# Antibody Variants Against Rickettsiales TsaE

The target is the tRNA threonylcarbamoyladenosine biosynthesis protein TsaE from unclassified Rickettsiales.

Target sequence: MNIINYYNIWIIYKKMKDEFKIYLPSLDVTKNFASKLAKISNKSLFISLRGKLGSGKTTFSRFFINSLSNKKIKVSSPTFPLVNIYEMSSVTIWHYDLYRLKKKSEVYALDFDIALNDIVLVEWPEIIESILPTNRIDIKFDEDKDSNLFMEIKILGNEEMKGYFGLNE

Starting antibody Fv, heavy chain (HC) and light chain (LC), each numbered sequentially: VH: EVKLEESGGGLVQPGGSLKLSCAASGFTLNDYVMSWVRQTPDKRLELVAATDLLLKITYYPDSVKGRFTISRDRAKNTLYLQMSSLKSEDTAMYYCTRLFNEGPGGFDYWGQGTLVTVSA VL: DIVMTQSQKFMSTSVGDRVTVTCKASQNIRTFFAWYQQKPGQSPKGLIYSASNRLSGVPDRFIGSGSGTDFTLTISNVQSGDLAEYFCQQFYSNPATFGAGTKLELK

Predicted complex (target, then binder):
Amino acid sequence: MNIINYYNIWIIYKKMKDEFKIYLPSLDVTKNFASKLAKISNKSLFISLRGKLGSGKTTFSRFFINSLSNKKIKVSSPTFPLVNIYEMSSVTIWHYDLYRLKKKSEVYALDFDIALNDIVLVEWPEIIESILPTNRIDIKFDEDKDSNLFMEIKILGNEEMKGYFGLNE
Amino acid sequence: EVKLEESGGGLVQPGGSLKLSCAASGFTLNDYVMSWVRQTPDKRLELVAATDLLLKITYYPDSVKGRFTISRDRAKNTLYLQMSSLKSEDTAMYYCTRLFNEGPGGFDYWGQGTLVTVSA
Amino acid sequence: DIVMTQSQKFMSTSVGDRVTVTCKASQNIRTFFAWYQQKPGQSPKGLIYSASNRLSGVPDRFIGSGSGTDFTLTISNVQSGDLAEYFCQQFYSNPATFGAGTKLELK
């Protein structure tokens, strides 16, 4: 079964070199994009999630993780444990929230070096900016002047993924 | 200067087929959601096809689903609407439209339209 | 489907007047809403995006407002060129739907 014609086609985007912006009129758009991105992922993918508290980072992560699961999984915010790990049949997902992290080096106590072999979702990545992998997807949740929510997506280093979204043209 | 120019309309009998073209200039089709909107003789506007190349999805309302196909030719920067199994209620002026992308907007540019008349 | 209702099919006005065109959505569409102008014999033209923002080249006498379900287009200092039909549209969900139009005429 193809999941088509049920998307909100009115995804308002502006395509630039290596990046694009998607407006989010409803959670359906967030869910559809998160699911599409998860479907085209491999056993290894790195996604950074930026934006204000409550902007949609955890909601995106929840949709992403559940799209790769045979069963609905309760995806809790990792604000306090700093990382939650989801072991699926063929992939492992590491869901980080680094808001409370005090030093960059502490991320290695959370097995960050091991996580890079798997799928990684990092909320609040700013403290570890200098060690983010060069092949990654950066997603920033933001609002325009009229309080309309959008995601700004930048694809770094992954030419196959850029090609999927028409960014190599 | 952004310009959309439709062609390919005409008179056709019920059950017939037609292919509409929309030549775009001043922008790259693939950077935008593109659509076809028709205006029936009573002046009502109806979306009949839309395409998003970012997520590679298309949308058709139930009134035309299975009968109309939106497509494009990247090299020619041209949008198409293949219409088949045409009915009298498909009689309308057909417009090619571009979705505004500097904010949550509607269609910022419309072509001049091409008339499709379906009658016996 | 989201129904867009323009309750007045015709509105009479004079050059120099202020006129307000209304549109109601059958559900909350936030600001995912646009206005179009269609002059006689011409194709529609975009006027307002995101409920309240003018597209490039639109005179500042065209003022869009509203959010949620109730939207208005106010035209101050009406000019003869503003005598046209005005359509609202939502682009919140599929299918994107249009109002039936409001024709602005001379008294």

Every structure and binding outcome below is a computational estimate based on predicted interfaces, and none has been measured.

## LC F32E/S52G

Q: The parent is always the best design so far, here the starting antibody. What happens when LC Phe32 in CDR-L1 becomes Glu and LC Ser52 in CDR-L2 becomes Gly?

A: This variant is computed to be strongly unfavorable, so the parent stays. In the parent, LC Phe32 packs against target Ile12 and Pro25, while LC Ser52 only grazes target Asp146. The variant has no dependable predicted placement, so its new contacts cannot be read. A likely factor is the charge that Glu brings to a spot where an aromatic ring met apolar residues, though the pair does not separate the two mutations.

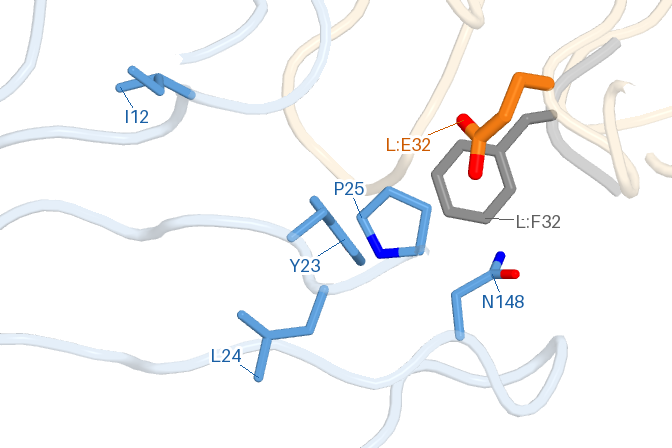
LC F32E, with the old side chain in gray, the new one in orange and target Ile12, Tyr23, Leu24, Pro25 and Asn148 in blue. Each close-up shows one of several predicted models, with close polar atoms joined by dashes; the discussion ignores those that don't recur across predictions.

## HC Y59V / LC F32E

Q: The same LC F32E mutation now comes with HC Y59V in CDR-H2. How does this pair compare with the parent?

A: Again the result is computed to be strongly unfavorable, and the parent is kept. HC Tyr59 makes only marginal contact with target Asn5, whereas LC Phe32 has its packing on target Ile12 and Pro25 to lose. No trustworthy pose emerges for the variant. Both pairs containing F32E fail in the model, which fits a poor match between a charged Glu and this apolar patch, but neither pair tests F32E alone.

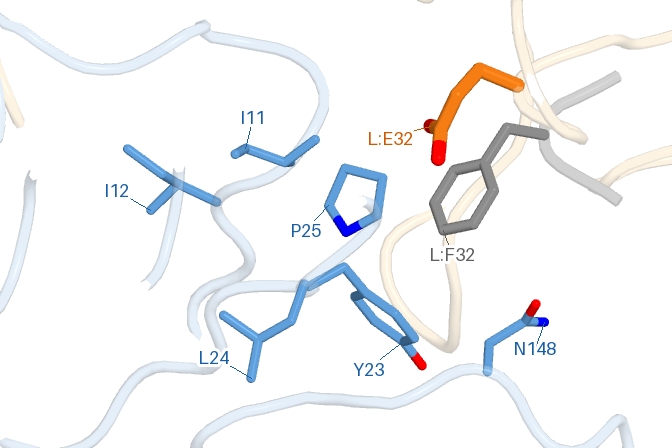
LC F32E beside target Ile11, Ile12, Tyr23, Leu24, Pro25 and Asn148.

## LC R30N/Y92N

Q: Two light-chain residues become Asn: Arg30 in CDR-L1 and Tyr92 in CDR-L3. Does the variant beat the parent?

A: It is computed to be favorable and becomes the new parent. The side chain at LC 30 hydrogen-bonds to the backbone of target Pro25 both before and after. At LC 92 the binder's backbone keeps its hydrogen bond to target Asn8, but the packing of Tyr on Pro25 disappears. The predicted pose also shifts: HC Leu54 gains packing on target Lys14 and loses Phe165, while HC Leu55 loses packing on Phe33 and a backbone hydrogen bond to Lys36. These contacts do not explain the gain, since more are lost than won.

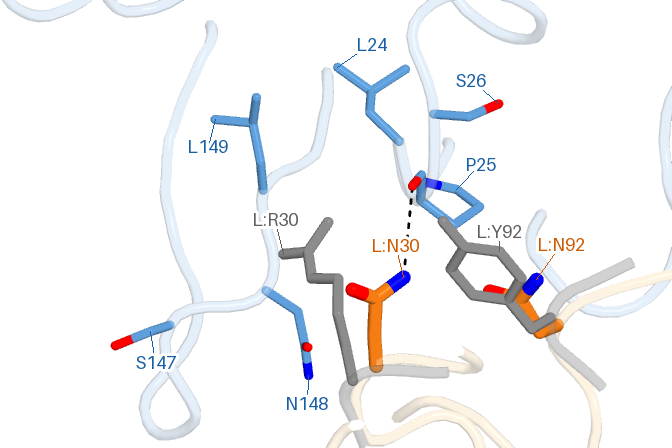
LC Y92N and R30N beside target Leu24, Pro25, Ser26, Ser147, Asn148 and Leu149.

## LC N53A/N92G

Q: The parent now carries Asn at LC 30 and 92. What if LC Asn53 in CDR-L2 becomes Ala and LC Asn92 becomes Gly?

A: A strongly unfavorable outcome is computed, leaving the parent in place. LC Asn53 hydrogen-bonds to target Lys145 and Asp146, and LC Asn92 uses its backbone to hydrogen-bond target Asn8. The variant's placement is too uncertain to show what replaces them. Ala has no polar side-chain group with which to rebuild the Asn53 bonds, which may contribute, but the share of N92G is unknown.

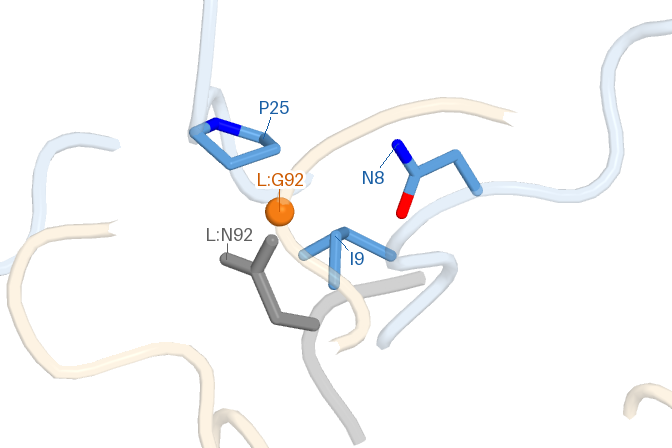
LC N92G beside target Asn8, Ile9 and Pro25.

## HC L99Y / LC N30R

Q: HC Leu99 in CDR-H3 becomes Tyr, and LC Asn30 returns to Arg. Is this an improvement on the parent?

A: No, the variant is computed to be unfavorable, and the parent remains. On paper it gains contacts. HC Leu99 packs on target Trp10; Tyr99 packs on Trp10 and Tyr13, and hydrogen-bonds to Tyr13 and to the backbone of Trp10. LC Arg30 keeps the bond to the backbone of Pro25 and adds packing there. The one visible loss is the hydrogen bond from LC Asn53 to target Asp146, which hardly accounts for the result by itself.

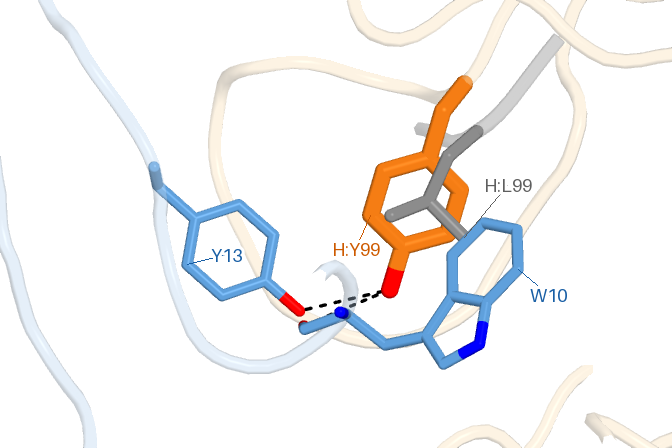
HC L99Y beside target Trp10 and Tyr13.

## HC P104M / LC S52N

Q: HC Pro104 in CDR-H3 becomes Met, and LC Ser52 becomes Asn. What is the predicted effect?

A: The pair is computed to be strongly unfavorable; the parent carries on. HC Pro104 packs on target Tyr23, and LC Ser52 lies at the margin of contact with target Asp146. The model gives no reliable pose for the variant. Met is apolar like Pro, so loss of apolar character is not the answer, and the contacts leave the drop unexplained.

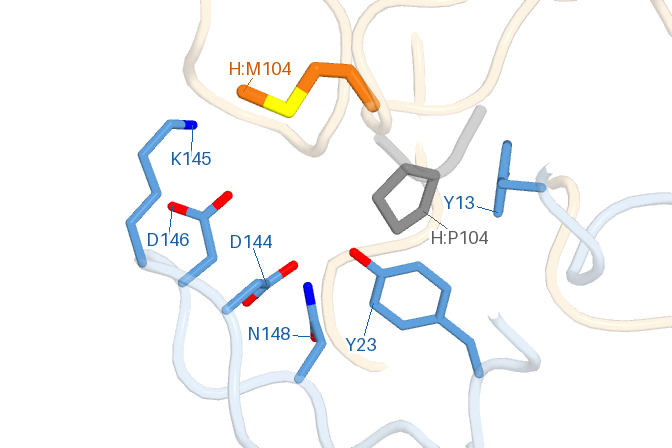
HC P104M, laid onto the earlier design's pose, beside target Tyr13, Tyr23, Asp144, Lys145, Asp146 and Asn148.

## HC L55R / LC F91W

Q: HC Leu55 in CDR-H2 becomes Arg, and LC Phe91 in CDR-L3 becomes Trp. How does the variant fare?

A: By computation it is strongly unfavorable, and the parent does not change. HC Leu55 packs on target Ile4 and makes a backbone hydrogen bond to Asn2, while LC Phe91 packs on target Trp10. The variant's interface cannot be placed with any certainty. Putting a charged Arg where Leu met Ile4 is a plausible cost, although the larger Trp at LC 91 could also matter.

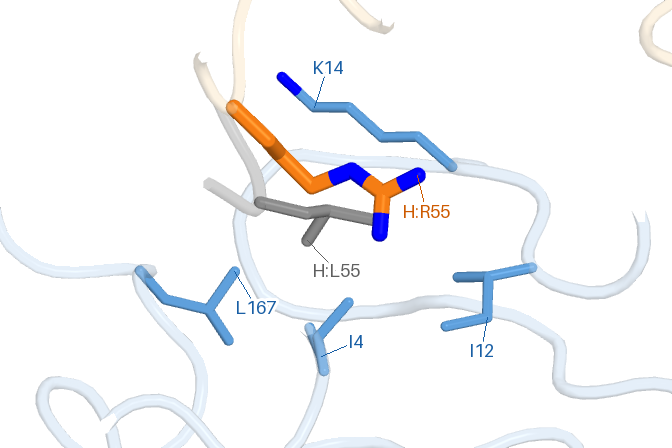
HC L55R beside target Ile4, Ile12, Lys14 and Leu167.

## HC L55W/I57T

Q: Two neighboring CDR-H2 positions change, Leu55 to Trp and Ile57 to Thr. Does the parent give way?

A: It does not, because the variant is computed to be unfavorable. HC Trp55 settles into no lasting contact, losing Leu55's packing on target Ile4 and its backbone bond to Asn2. HC Ile57 packs on Ile4 and Ile9; Thr57 instead packs on and hydrogen-bonds to Asn5. HC Leu53 gains packing on Ile12, Tyr13 and Lys14, but HC Val33 loses Ile9, HC Leu54 loses Lys14 and LC Phe32 loses Asn148. The reduced apolar packing around Ile4 and Ile9 probably counts against the pair.

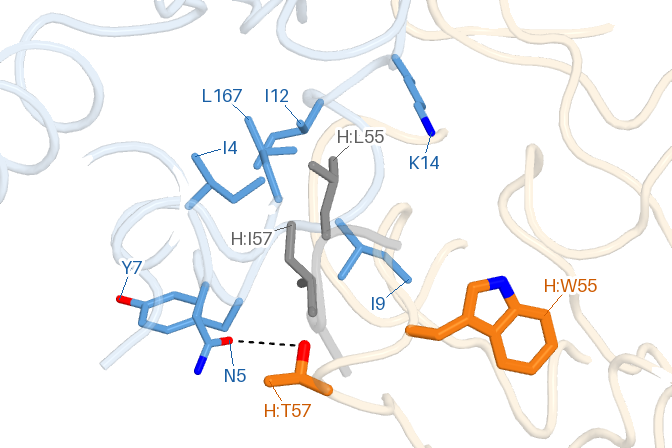
HC I57T and L55W beside target Ile4, Asn5, Tyr7, Ile9, Ile12, Lys14 and Leu167.

## HC K56N / LC T31L

Q: HC Lys56 in CDR-H2 becomes Asn, and LC Thr31 in CDR-L1 becomes Leu. What follows?

A: An unfavorable result is computed, so the parent is retained. HC Lys56 forms a salt bridge with target Glu169, whereas Asn56 merely brushes Asn5. LC Thr31 hydrogen-bonds to target Asn148; Leu31 packs on Asn148 and Asp146 instead, and LC Phe32 loses its packing on Asn148. Neutral Asn cannot replace the salt bridge and Leu cannot replace the hydrogen bond, so either loss may contribute.

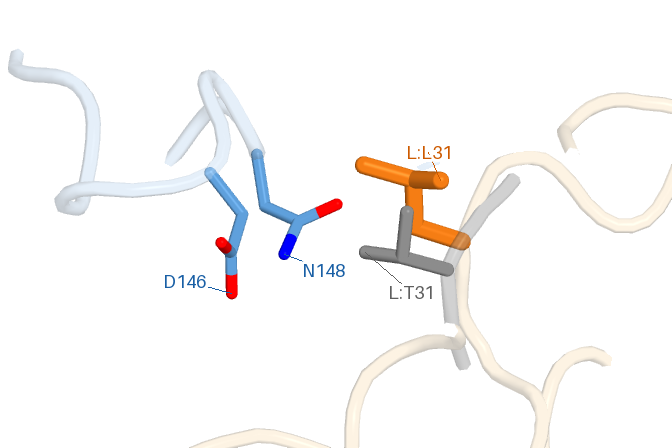
LC T31L beside target Asp146 and Asn148.

## HC D52L / LC S52R

Q: Position 52 changes in both chains, with HC Asp52 in CDR-H2 becoming Leu and LC Ser52 becoming Arg. Which way does the prediction go?

A: The variant is computed to be favorable and takes over as parent. HC Asp52 scarcely reaches target Ile9, while Leu52 packs on both Ile9 and Ile12. LC 52 stays at the fringe of Asp146 with either residue. Replacing a charged side chain with an apolar one beside two isoleucines is a reasonable explanation, though LC S52R is not ruled out as a contributor.

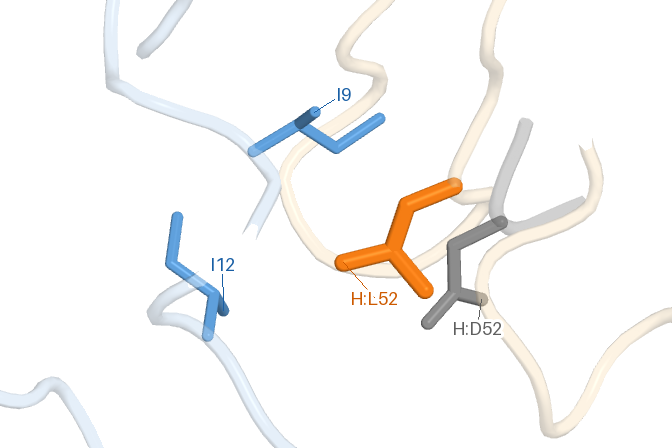
HC D52L beside target Ile9 and Ile12.

## HC S35K / LC N53Y

Q: HC Ser35 in CDR-H1 becomes Lys, and LC Asn53 becomes Tyr. Does the new parent hold?

A: It holds, as this variant is computed to be strongly unfavorable. HC Ser35 has slight contact with target Trp10, and LC Asn53 hydrogen-bonds to Lys145 and Asp146. No firm predicted pose is available for the variant. Both mutations introduce much larger side chains, which may be hard to accommodate, but the pair does not show which one does the damage.

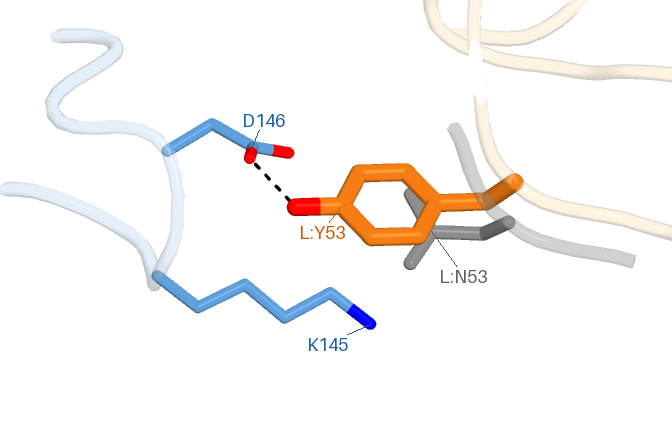
LC N53Y beside target Lys145 and Asp146.

## HC V33T / LC F91L

Q: HC Val33 in CDR-H1 becomes Thr, and LC Phe91 becomes Leu. What does this do to the parent's interface?

A: The change is computed to be favorable, and the variant is the new parent. HC Val33 packs on target Ile9 and Trp10; Thr33 keeps only Ile9. LC Leu91 still packs on Trp10, as Phe91 did. HC Gly103 also loses a backbone hydrogen bond to Tyr13. With contacts lost and none gained, the listed interactions do not account for the improvement.

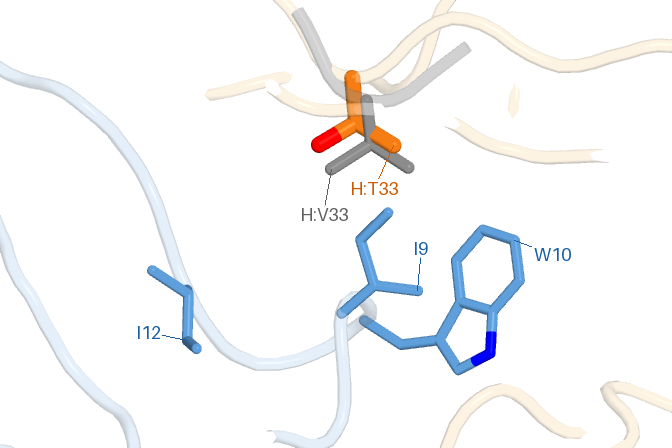
HC V33T beside target Ile9, Trp10 and Ile12.

## HC K56N/I57L

Q: Two adjacent CDR-H2 residues change, Lys56 to Asn and Ile57 to Leu. How does the variant compare?

A: It is computed to be unfavorable, and the parent stands. HC Lys56 now only skims target Gly163, Tyr164 and Gly166, and Asn56 keeps just the faint contact with Gly166. HC Ile57 packs on Tyr7 and Ile9, while Leu57 retains Ile9 alone. The thinner contact at both positions may explain the decline, without dividing it between them.

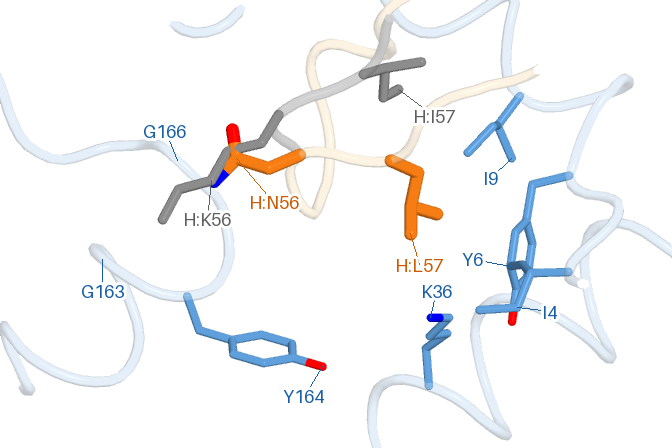
HC I57L and K56N beside target Ile4, Tyr6, Ile9, Lys36, Gly163, Tyr164 and Gly166.

## HC L53V/I57L

Q: HC I57L appears again, this time with Leu53 in CDR-H2 becoming Val. Is the outcome different?

A: This pair is computed to be neutral, about level with the parent, which is kept. HC Leu53 packs on target Glu169, and Val53 packs on Glu169 and Gly166. HC Leu57 again keeps Ile9 and loses Tyr7. Exchanging one apolar side chain for another at each position may be why so little changes. I57L is evidently not ruinous in every pairing.

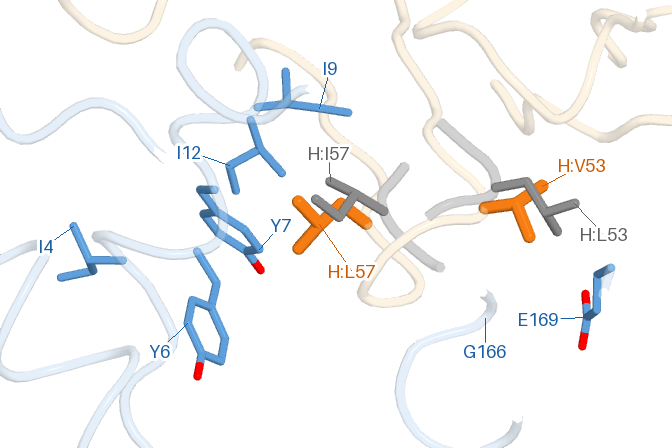
HC I57L and L53V beside target Ile4, Tyr6, Tyr7, Ile9, Ile12, Gly166 and Glu169.

## HC L55F/I57S

Q: HC Leu55 becomes Phe and HC Ile57 becomes Ser. Can this CDR-H2 pair displace the parent?

A: It cannot; the variant is computed to be unfavorable. HC Leu55 packs on target Tyr7, Ile12, Phe20 and Phe165. Phe55 keeps Tyr7 and Phe165 but trades the other two for Phe33 and Lys36, with the backbone hydrogen bond to Phe165 intact. HC Ser57 has no lasting contact, so packing on Tyr7 and Ile9 is lost. HC Leu54 also loses Lys14, although HC Asp31 gains packing on Lys14 and HC Lys56 gains a salt bridge with Glu169. Small, polar Ser is a poor substitute for Ile's apolar contacts, a likely part of the cost.

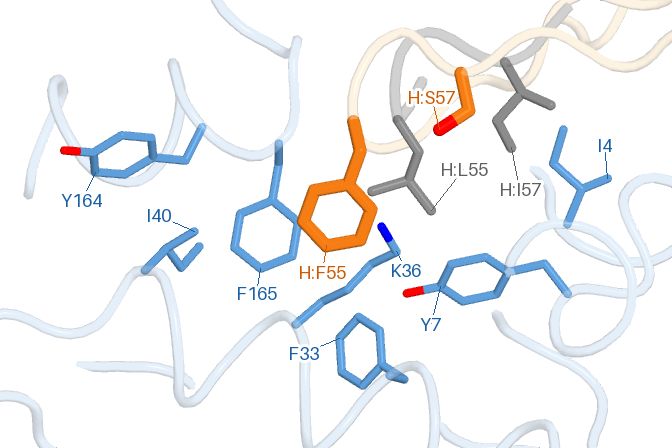
HC L55F and I57S beside target Ile4, Tyr7, Phe33, Lys36, Ile40, Tyr164 and Phe165.

## The Best Design

The overall best is the HC V33T / LC F91L variant, which also carries HC D52L and LC R30N, S52R and Y92N. It is computed to be strongly favorable relative to the starting antibody.

Final antibody Fv, HC and LC: VH: EVKLEESGGGLVQPGGSLKLSCAASGFTLNDYTMSWVRQTPDKRLELVAATLLLLKITYYPDSVKGRFTISRDRAKNTLYLQMSSLKSEDTAMYYCTRLFNEGPGGFDYWGQGTLVTVSA VL: DIVMTQSQKFMSTSVGDRVTVTCKASQNINTFFAWYQQKPGQSPKGLIYSARNRLSGVPDRFIGSGSGTDFTLTISNVQSGDLAEYFCQQLNSNPATFGAGTKLELK

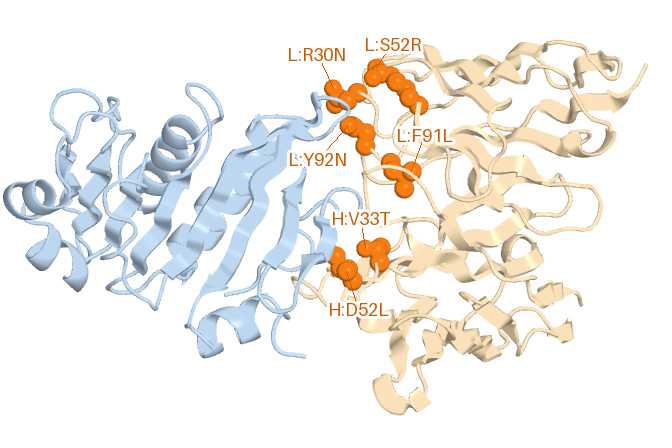
The whole final complex, with the target in pale blue, the binder in pale orange and the side chains that differ from the start as orange spheres.

## What TsaE Wants From This Binder

The predictions favor an apolar CDR-H2. HC Leu52, Leu54, Leu55 and Ile57 cover target Tyr7, Ile9, Ile12, Phe20 and Phe165. At HC 55, Arg, Trp and Phe all appear in losing pairs, so Leu is the safest choice. At HC 57, Thr and Ser also occur only in losing pairs, while Leu is neutral in one pair and unfavorable in another.

Target Trp10 is met by apolar residues from both chains, including HC Leu99 and LC Leu91. Extra contacts there are no guarantee, as the HC L99Y pair shows.

The light chain needs both apolar and polar side chains. LC Phe32 suits the patch around Ile11, Tyr23 and Pro25, where Glu is best avoided. LC Asn53 is worth keeping for its hydrogen bonds to Lys145 and Asp146, since the Ala and Tyr pairs both fail badly in the model. LC Thr31 hydrogen-bonds to Asn148, and Leu cannot do the same. Asn at LC 30 and 92 belongs to a favorable pair, for reasons the contacts leave open.

Charge helps where it has a partner, as with HC Asp31 and target Lys14. HC Lys56 also seems worth keeping, because both pairs that replace it with Asn are unfavorable. Since every variant joins two mutations, these remain predicted preferences rather than proven single-residue effects.